# Reading a nanobody's interface with a CopC domain, one change at a time

The target is a CopC domain-containing protein from the bacterium Stenotrophomonas; the sequence used here may be one domain of it. CopC proteins are best known as copper-binding proteins of the bacterial periplasm. The binder is a nanobody, a single antibody domain that reaches its target mainly through three loops, CDR1, CDR2 and CDR3. Residues are numbered sequentially along each chain as shown, not by an antibody scheme.

Target sequence: MSHSLFRPASLAVLMFGLAAAPWALAHPSLVRSSPAAGATVAPANQIELQFSERVLPRATRIELRMAHGRLQMAIPTASQQVSADGHTLRAGFEAPLSAGEYHLQWRAVGQDSHPITGDYRFTVK

Starting binder sequence: QVQLVESGGGLVQSGDSLRLSCTASGRDFSDYLLGWYRQAPGKRRELVADIQPSGDTYYADSVKGRFTISRDNTKDTVYLQMNSLKPEDTAVYYCNAFRFEGLKTYWGKGTQVTVSS

Co-folded model of the target and the binder:
Amino acid sequence: MSHSLFRPASLAVLMFGLAAAPWALAHPSLVRSSPAAGATVAPANQIELQFSERVLPRATRIELRMAHGRLQMAIPTASQQVSADGHTLRAGFEAPLSAGEYHLQWRAVGQDSHPITGDYRFTVK
Amino acid sequence: QVQLVESGGGLVQSGDSLRLSCTASGRDFSDYLLGWYRQAPGKRRELVADIQPSGDTYYADSVKGRFTISRDNTKDTVYLQMNSLKPEDTAVYYCNAFRFEGLKTYWGKGTQVTVSS
């Protein structure tokens, strides 16, 4: 009288050695920034975004706007460069950012050519 | 209603040229990042080229020197000139429009490019 209820339907065997996808692609996400999202900081002339994956240097960009009354004023960057390891975008400005409320919008393109976007706000005192 | 409509795809032979066009409607796209992506059978969609409102361009390494992106803001149109086509360029080509303010993204339905040897 064998265990009729226990069939080792270890038919997980029909997996046939399914190879994992050779490319486990992850999308870039914003891991941290300087200024941090929601932070209040002293004037600085540089913004940094750190991404979870390597990003394409010239296809990854930010735009910065400052609140001015009811309007949003675009703040031009002097430079935008991706670090040699591909994880950090640095945006430089000709002068320290004035006191005010800022909205940063970013677009990152990973090595898989998939664009991801995001935004955050910070304050300069 | 915003729409992106691609045209100019077709069947060509290796070494031929094609010019893709993408016309946007429903709003002014002069402040948009405009671009071309492609998806070959069994592959992920990849960025081919894009062009900023300023005119600055980006090209994937696989197409540099053969493809040229351009825009005509008076027609809300982006073009992809594809020279020296190879069988490896066979794909559906998609137009993309992106605006940083509001993070607005639009995609076209695609146009087939087939390059025979």

Everything below, structures and outcomes alike, is a computer model's reading of the interface; none of it was measured at the bench.

In the starting model, the nanobody sits across target strands carrying Arg61, Ile62, Glu63, Gln105, Trp106 and Arg107, with nearby loops at the edge. The binder's CDR3 does much of the work. Its Phe100 lies against all six of those residues, and its backbone hydrogen-bonds to Gln105. Phe98 packs against Arg107 and Thr117, and Leu103 covers Gln105, Gly118 and Asp119. From CDR2, Asp50 forms a salt bridge with Arg107, while Tyr58 rests on Arg58 and Ala59. In CDR1, Leu33 also leans on Arg107. Framework residues contribute too: Tyr37 hydrogen-bonds to Arg107 and touches Pro115, and Arg44 pairs with Asp112. This is a target surface rich in arginine, with hydrophobic patches between the charges.

## 1. N96Y

On the matter of N96Y, binding is predicted to improve by a large margin, so this variant becomes the current lead. Position 96 is in the binder's CDR3, where Asn96 makes only slight contact with the target's Arg107. Tyr96 packs against that arginine properly. The surroundings shift as well: the binder's Tyr37 now contacts Ser113 and hydrogen-bonds to its backbone, but gives up its hydrogen bond to Arg107, and Asp50 loses its salt bridge with the same arginine. A plausible reason for the net gain is that a larger, less polar side chain fills space that asparagine leaves thinly covered.

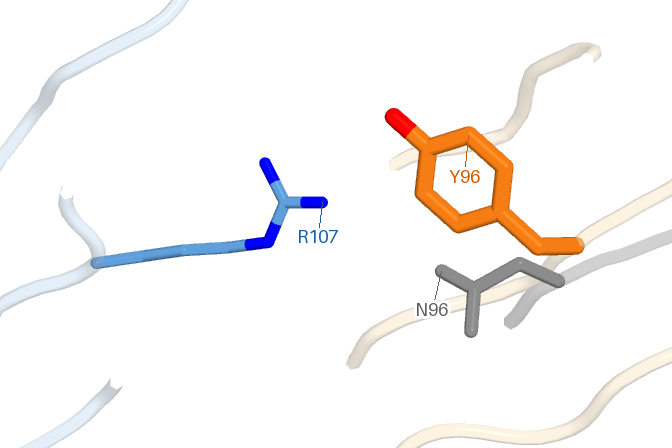
N96Y in close-up, with the old side chain in gray, the new one in orange and the target's Arg107 in blue. In every panel, a dashed line is a polar contact in that particular model; the text goes by what most predictions agree on, which may be fewer bonds.

## 2. D31T and L33D

The variant with D31T and L33D together is thought to leave this binder better able to bind the target, a plain gain that makes it the current lead. Both positions are in CDR1. Neither Asp31 nor its replacement Thr31 holds a steady contact with the target. At position 33, leucine packs against the target's Arg107, whereas aspartate forms a salt bridge with Arg61. Opposite charges meeting across the interface probably help, and the contacts point to L33D as the likelier contributor. Still, the two changes arrive together, so the credit cannot be divided with certainty.

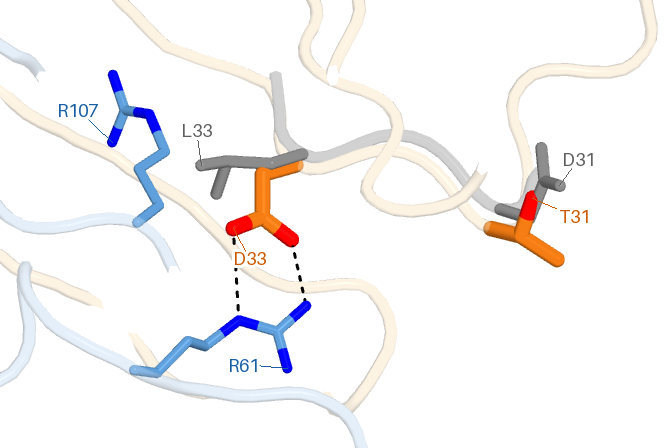
L33D and D31T in close-up, shown with the target's Arg61 and Arg107.

## 3. Y96L

Once Y96L is introduced, the interaction between this binder and the target is predicted to strengthen, plainly though not dramatically, and the variant becomes the current lead. In the model being modified, Tyr96 has only a light touch on the target's Arg107. Leu96 is equally light there and also brushes Pro115. The clearer differences lie nearby: the binder's Asp50 again forms a salt bridge with Arg107, and Pro53 packs against Arg61, while Tyr37 loses its hydrogen bond to the backbone of Ser113. Leucine is smaller than tyrosine and wholly nonpolar, which may leave room for Asp50 to meet the arginine.

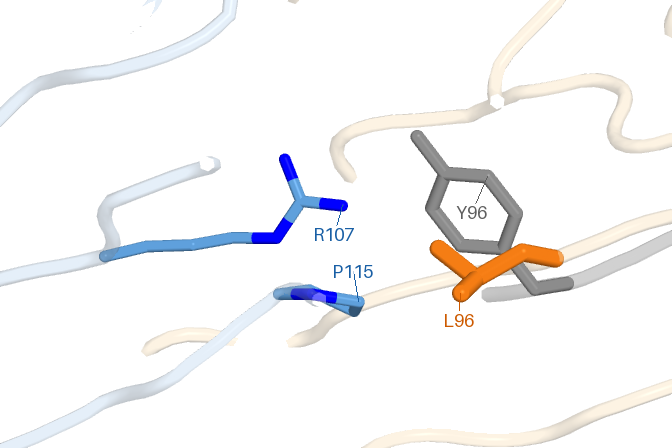
Y96L in close-up, with the target's Arg107 and Pro115.

## 4. F98L

According to the prediction, F98L makes the binder much worse at holding the target, and the current lead stays in place. Phe98 sits in CDR3 against the target's Arg107 and Thr117, and Leu98 keeps both partners. Asp33 even adds a salt bridge with Arg107, although Tyr37 no longer packs against Ser113. The listed contacts therefore do not account for so large a drop. One possibility is that leucine, lacking an aromatic ring, covers the same neighbors less effectively.

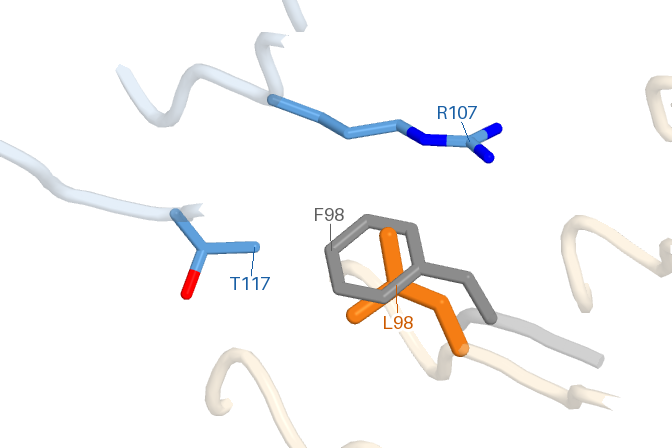
F98L in close-up, with the target's Arg107 and Thr117.

## 5. P53L

Carrying P53L, the binder is expected to attach far less firmly to the target, so the change is not kept. Pro53 belongs to CDR2 and packs against the target's Arg61. Leu53 makes only glancing contact with Arg61 and Glu63. Leucine is nonpolar like proline but more flexible, so the loss may reflect the value of a compact, rigid residue here.

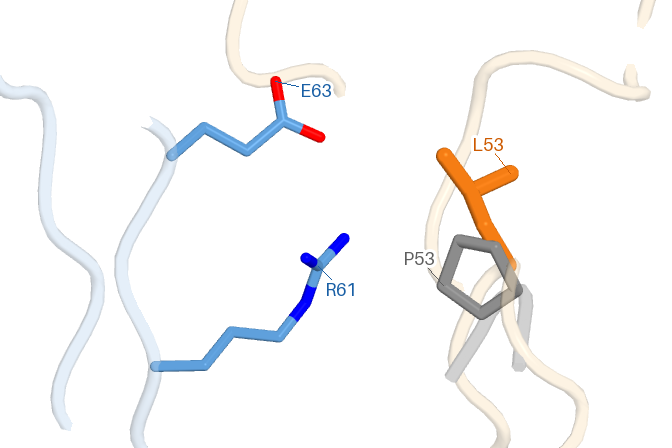
P53L in close-up, with the target's Arg61 and Glu63.

## 6. P53W

With P53W, the binder is likely much looser than the current lead, which again carries forward unchanged. The target's Arg61 is still the neighbor, but Trp53 merely grazes it where Pro53 packs against it. Elsewhere, the binder's own Trp107 picks up a contact with the target's Pro115, which evidently does not compensate in the prediction. Tryptophan brings far more surface than proline, yet makes less of this contact; its bulk is probably hard to accommodate.

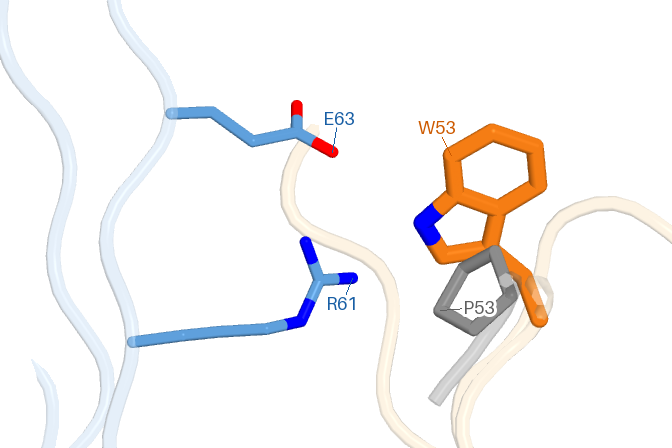
P53W in close-up, with the target's Arg61 and Glu63.

## 7. D33E

On the matter of D33E, binding is predicted to suffer badly, and the current lead remains. This CDR1 change keeps the negative charge and lengthens the side chain. Glu33 retains the salt bridge with the target's Arg61 and adds one with Arg107. Around it, however, Asp50 loses its own salt bridge with Arg107, and Gln52 loses both its packing on Arg61 and its hydrogen bond to the backbone of Arg58. New contacts from the binder's Arg45 to Ser113 and Trp107 to Pro115 do not offset this. The longer acid seems to disturb an arrangement that the shorter one allows.

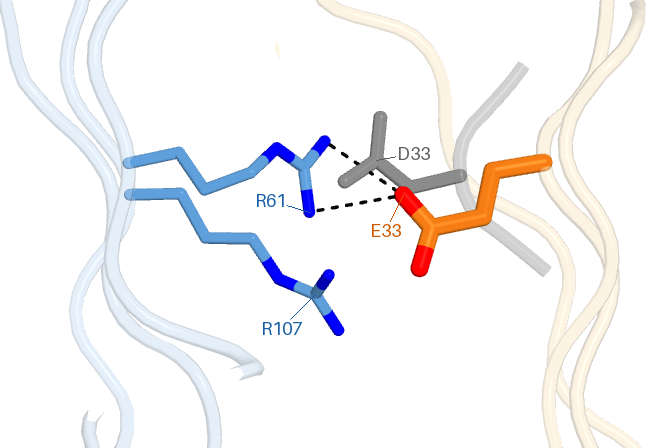
D33E in close-up, with the target's Arg61 and Arg107.

## 8. E101L

The E101L variant is thought to leave this binder just as able to bind the target as before; with nothing gained, the current lead is retained. Glu101 is a CDR3 residue that, in this lead, only skims the target's Gln105. Leu101 does the same. Swapping a charged side chain for a nonpolar one matters little here, presumably because the position carries so little of the contact.

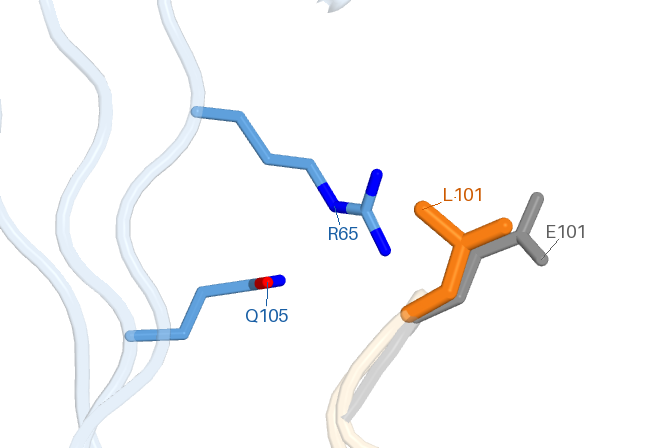
E101L in close-up, with the target's Arg65 and Gln105.

## 9. L96I and F100T

Once L96I and F100T are introduced together, the interaction between this binder and the target is predicted to weaken greatly, and neither change is carried forward. Both are in CDR3. Before them, Leu96 lightly touches Arg107 and Pro115, while Phe100 spans the target's Arg61, Ile62, Glu63, Gln105, Trp106 and Arg107, with its backbone hydrogen-bonded to Gln105. Afterward, the model cannot place either new residue reliably. Threonine is much smaller than phenylalanine and has no ring to cover that broad surface, a likely factor, though the pairing prevents a firm assignment of blame.

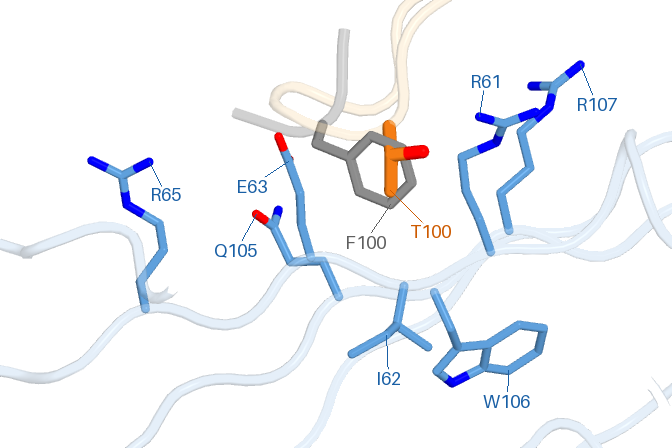
F100T in close-up, with target residues including Arg61, Gln105, Trp106 and Arg107.

## 10. D33M

According to the prediction, D33M makes the binder much worse at holding the target, so Asp33 stays in the current lead. Met33 packs against the target's Arg107 but gives up the salt bridge with Arg61. Tyr37 gains a hydrogen bond to Arg107, while Asp50 loses its salt bridge there, Gln52 loses its hydrogen bond to the backbone of Arg58, and Pro53 no longer packs on Arg61. An uncharged side chain cannot replace aspartate's attraction to arginine, which probably contributes to the drop.

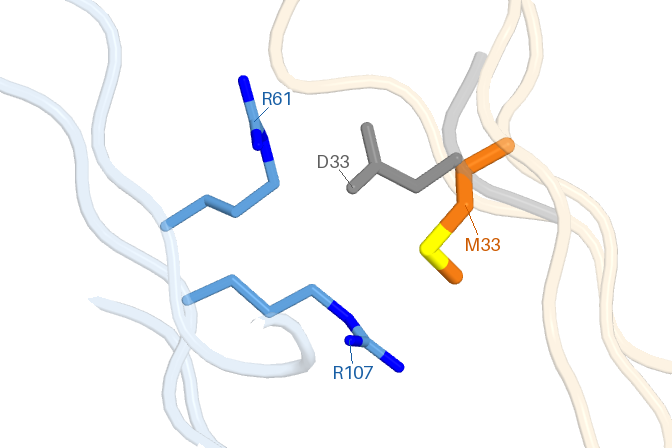
D33M in close-up, with the target's Arg61 and Arg107.

## 11. F100V

Carrying F100V, the binder is expected to attach far less firmly to the target, and the current lead is unchanged. This time position 100 changes alone. Phe100's broad contact with the strands, from Arg61 to Arg107, gives way to a valine whose position the model cannot settle. Valine is nonpolar too, so hydrophobic character alone does not appear sufficient; the missing size and aromatic ring are the likely shortfall.

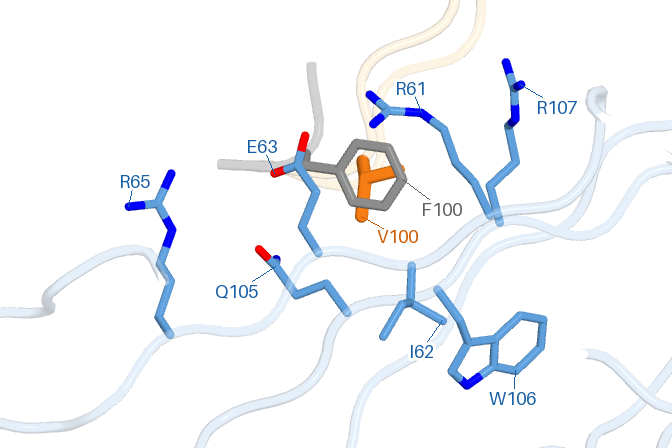
F100V in close-up, with target residues including Arg61, Gln105, Trp106 and Arg107.

## 12. F100P

With F100P, the binder is likely much looser than the current lead, and phenylalanine is kept. Pro100 has no dependable placement at the interface, so no specific replacement contacts can be described. What is at stake is Phe100's packing across six target residues and its backbone hydrogen bond to Gln105. Proline is small and non-aromatic, and it probably cannot supply comparable coverage.

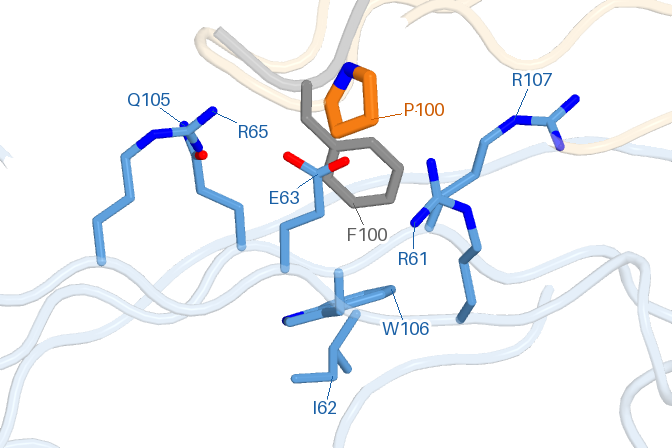
F100P in close-up, with the variant laid onto the earlier design's pose beside target residues including Arg61, Gln105 and Trp106.

## 13. F100Y and G102D

On the matter of F100Y combined with G102D, binding is predicted to suffer severely, and the current lead carries on without them. Tyr100 keeps an aromatic ring but adds a polar hydroxyl; Asp102 replaces a glycine that just touches the target's Gln105 with a larger, charged residue. Neither new side chain is placed with confidence. Added polarity or charge in this tightly used part of CDR3 may be unwelcome, but the model does not show which change does the harm.

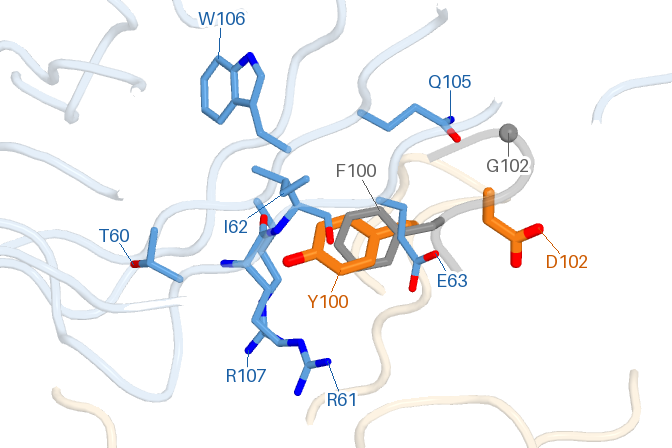
F100Y and G102D in close-up, with target residues including Arg61, Gln105, Trp106 and Arg107.

## 14. L96I and F98Y

The variant with L96I and F98Y is thought to leave this binder much less able to bind the target, so both original residues remain in the current lead. On paper, the direct contacts hardly move: Ile96 still touches Arg107 and Pro115 lightly, and Tyr98 still packs against Arg107 and Thr117. Tyr37 even gains a hydrogen bond to the backbone of Ser113. The losses are in CDR2, where Pro53 leaves Arg61 and Tyr58 leaves Leu56. These offer a partial explanation at most, and the two changes cannot be separated.

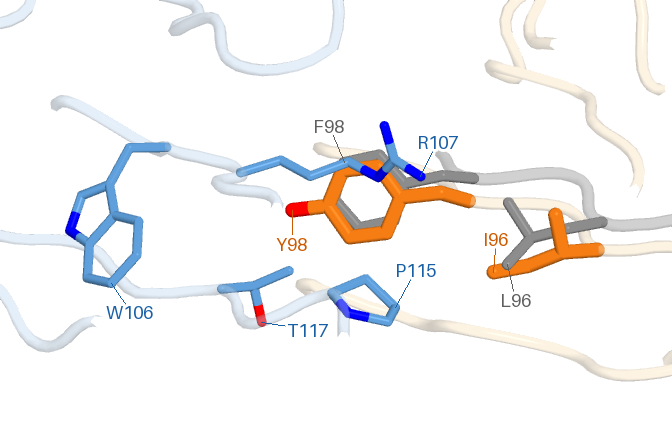
F98Y and L96I in close-up, with the target's Trp106, Arg107, Pro115 and Thr117.

## 15. F100Q

Once F100Q is introduced, the interaction between this binder and the target is predicted to weaken greatly, and the current lead stands. Gln100 is a polar, non-aromatic residue in the place where Phe100 packs across the strands, and the model finds no trustworthy position for it. Its side chain is longer than valine's, but length without a nonpolar aromatic face is probably a poor substitute.

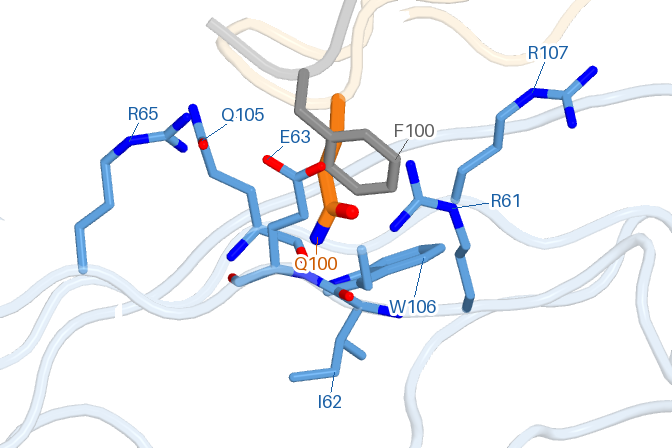
F100Q in close-up, with the variant laid onto the earlier design's pose beside target residues including Arg61, Gln105 and Trp106.

## 16. D33V

According to the prediction, D33V makes the binder much worse at holding the target, and Asp33 is retained. Val33 has only a faint contact with the target's Arg107, and the salt bridge with Arg61 is gone. Pro53 also loses its packing on Arg61. Removing the negative charge likely costs the binder an attraction that a small nonpolar side chain cannot restore.

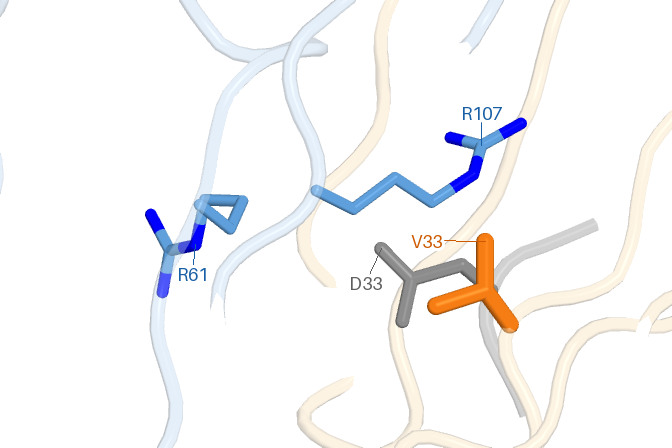
D33V in close-up, with the target's Arg61 and Arg107.

## What this target wants from a binder

The best design overall is the one reached at step 3, which differs from the start by Thr31, Asp33 and Leu96. It is predicted to bind far better than the starting nanobody, and its modelled interface is confident.

Final binder sequence: QVQLVESGGGLVQSGDSLRLSCTASGRDFSTYDLGWYRQAPGKRRELVADIQPSGDTYYADSVKGRFTISRDNTKDTVYLQMNSLKPEDTAVYYCLAFRFEGLKTYWGKGTQVTVSS

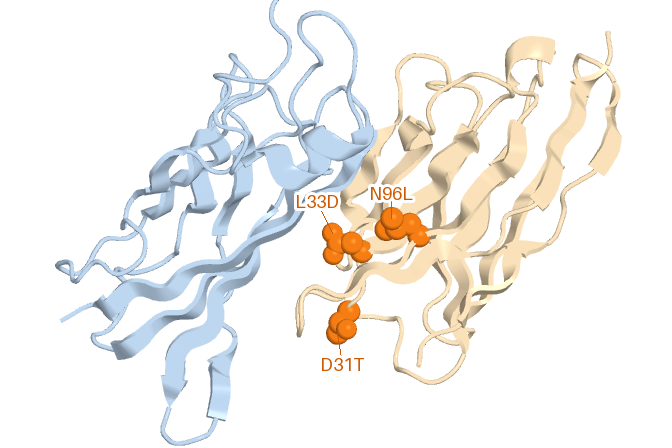
The whole final complex, with the target in pale blue, the binder in pale orange and the side chains that differ from the start as orange spheres.

The predictions favor a binder that meets this surface with a broad aromatic residue in CDR3 and well-placed acids around it. Position 100 is the clearest anchor: phenylalanine spans Arg61 through Glu63 and Gln105 through Arg107, and valine, proline and glutamine each fare far worse alone. Threonine and tyrosine also fail there, but only alongside other changes. Position 98 favors phenylalanine over leucine; tyrosine looks unpromising, with the same caveat.

For the target's arginines, the predictions favor aspartate at position 33, facing Arg61, with Asp50 facing Arg107. Charge alone is not enough at position 33, since glutamate fares far worse, as do uncharged methionine and valine. Pro53 beside Arg61 is best left alone, as both a flexible leucine and a bulky tryptophan are predicted to be costly. At position 96, tyrosine improves on asparagine and leucine improves on tyrosine, favoring a nonpolar side chain of moderate size; isoleucine is never tested by itself. Position 101 appears tolerant, at least of leucine.

The main things to avoid, then, are shrinking or adding polarity to the CDR3 anchor, lengthening or neutralizing the acid at position 33, and judging a change by its own contacts alone. Several variants keep their immediate partners and are still predicted to bind far less well.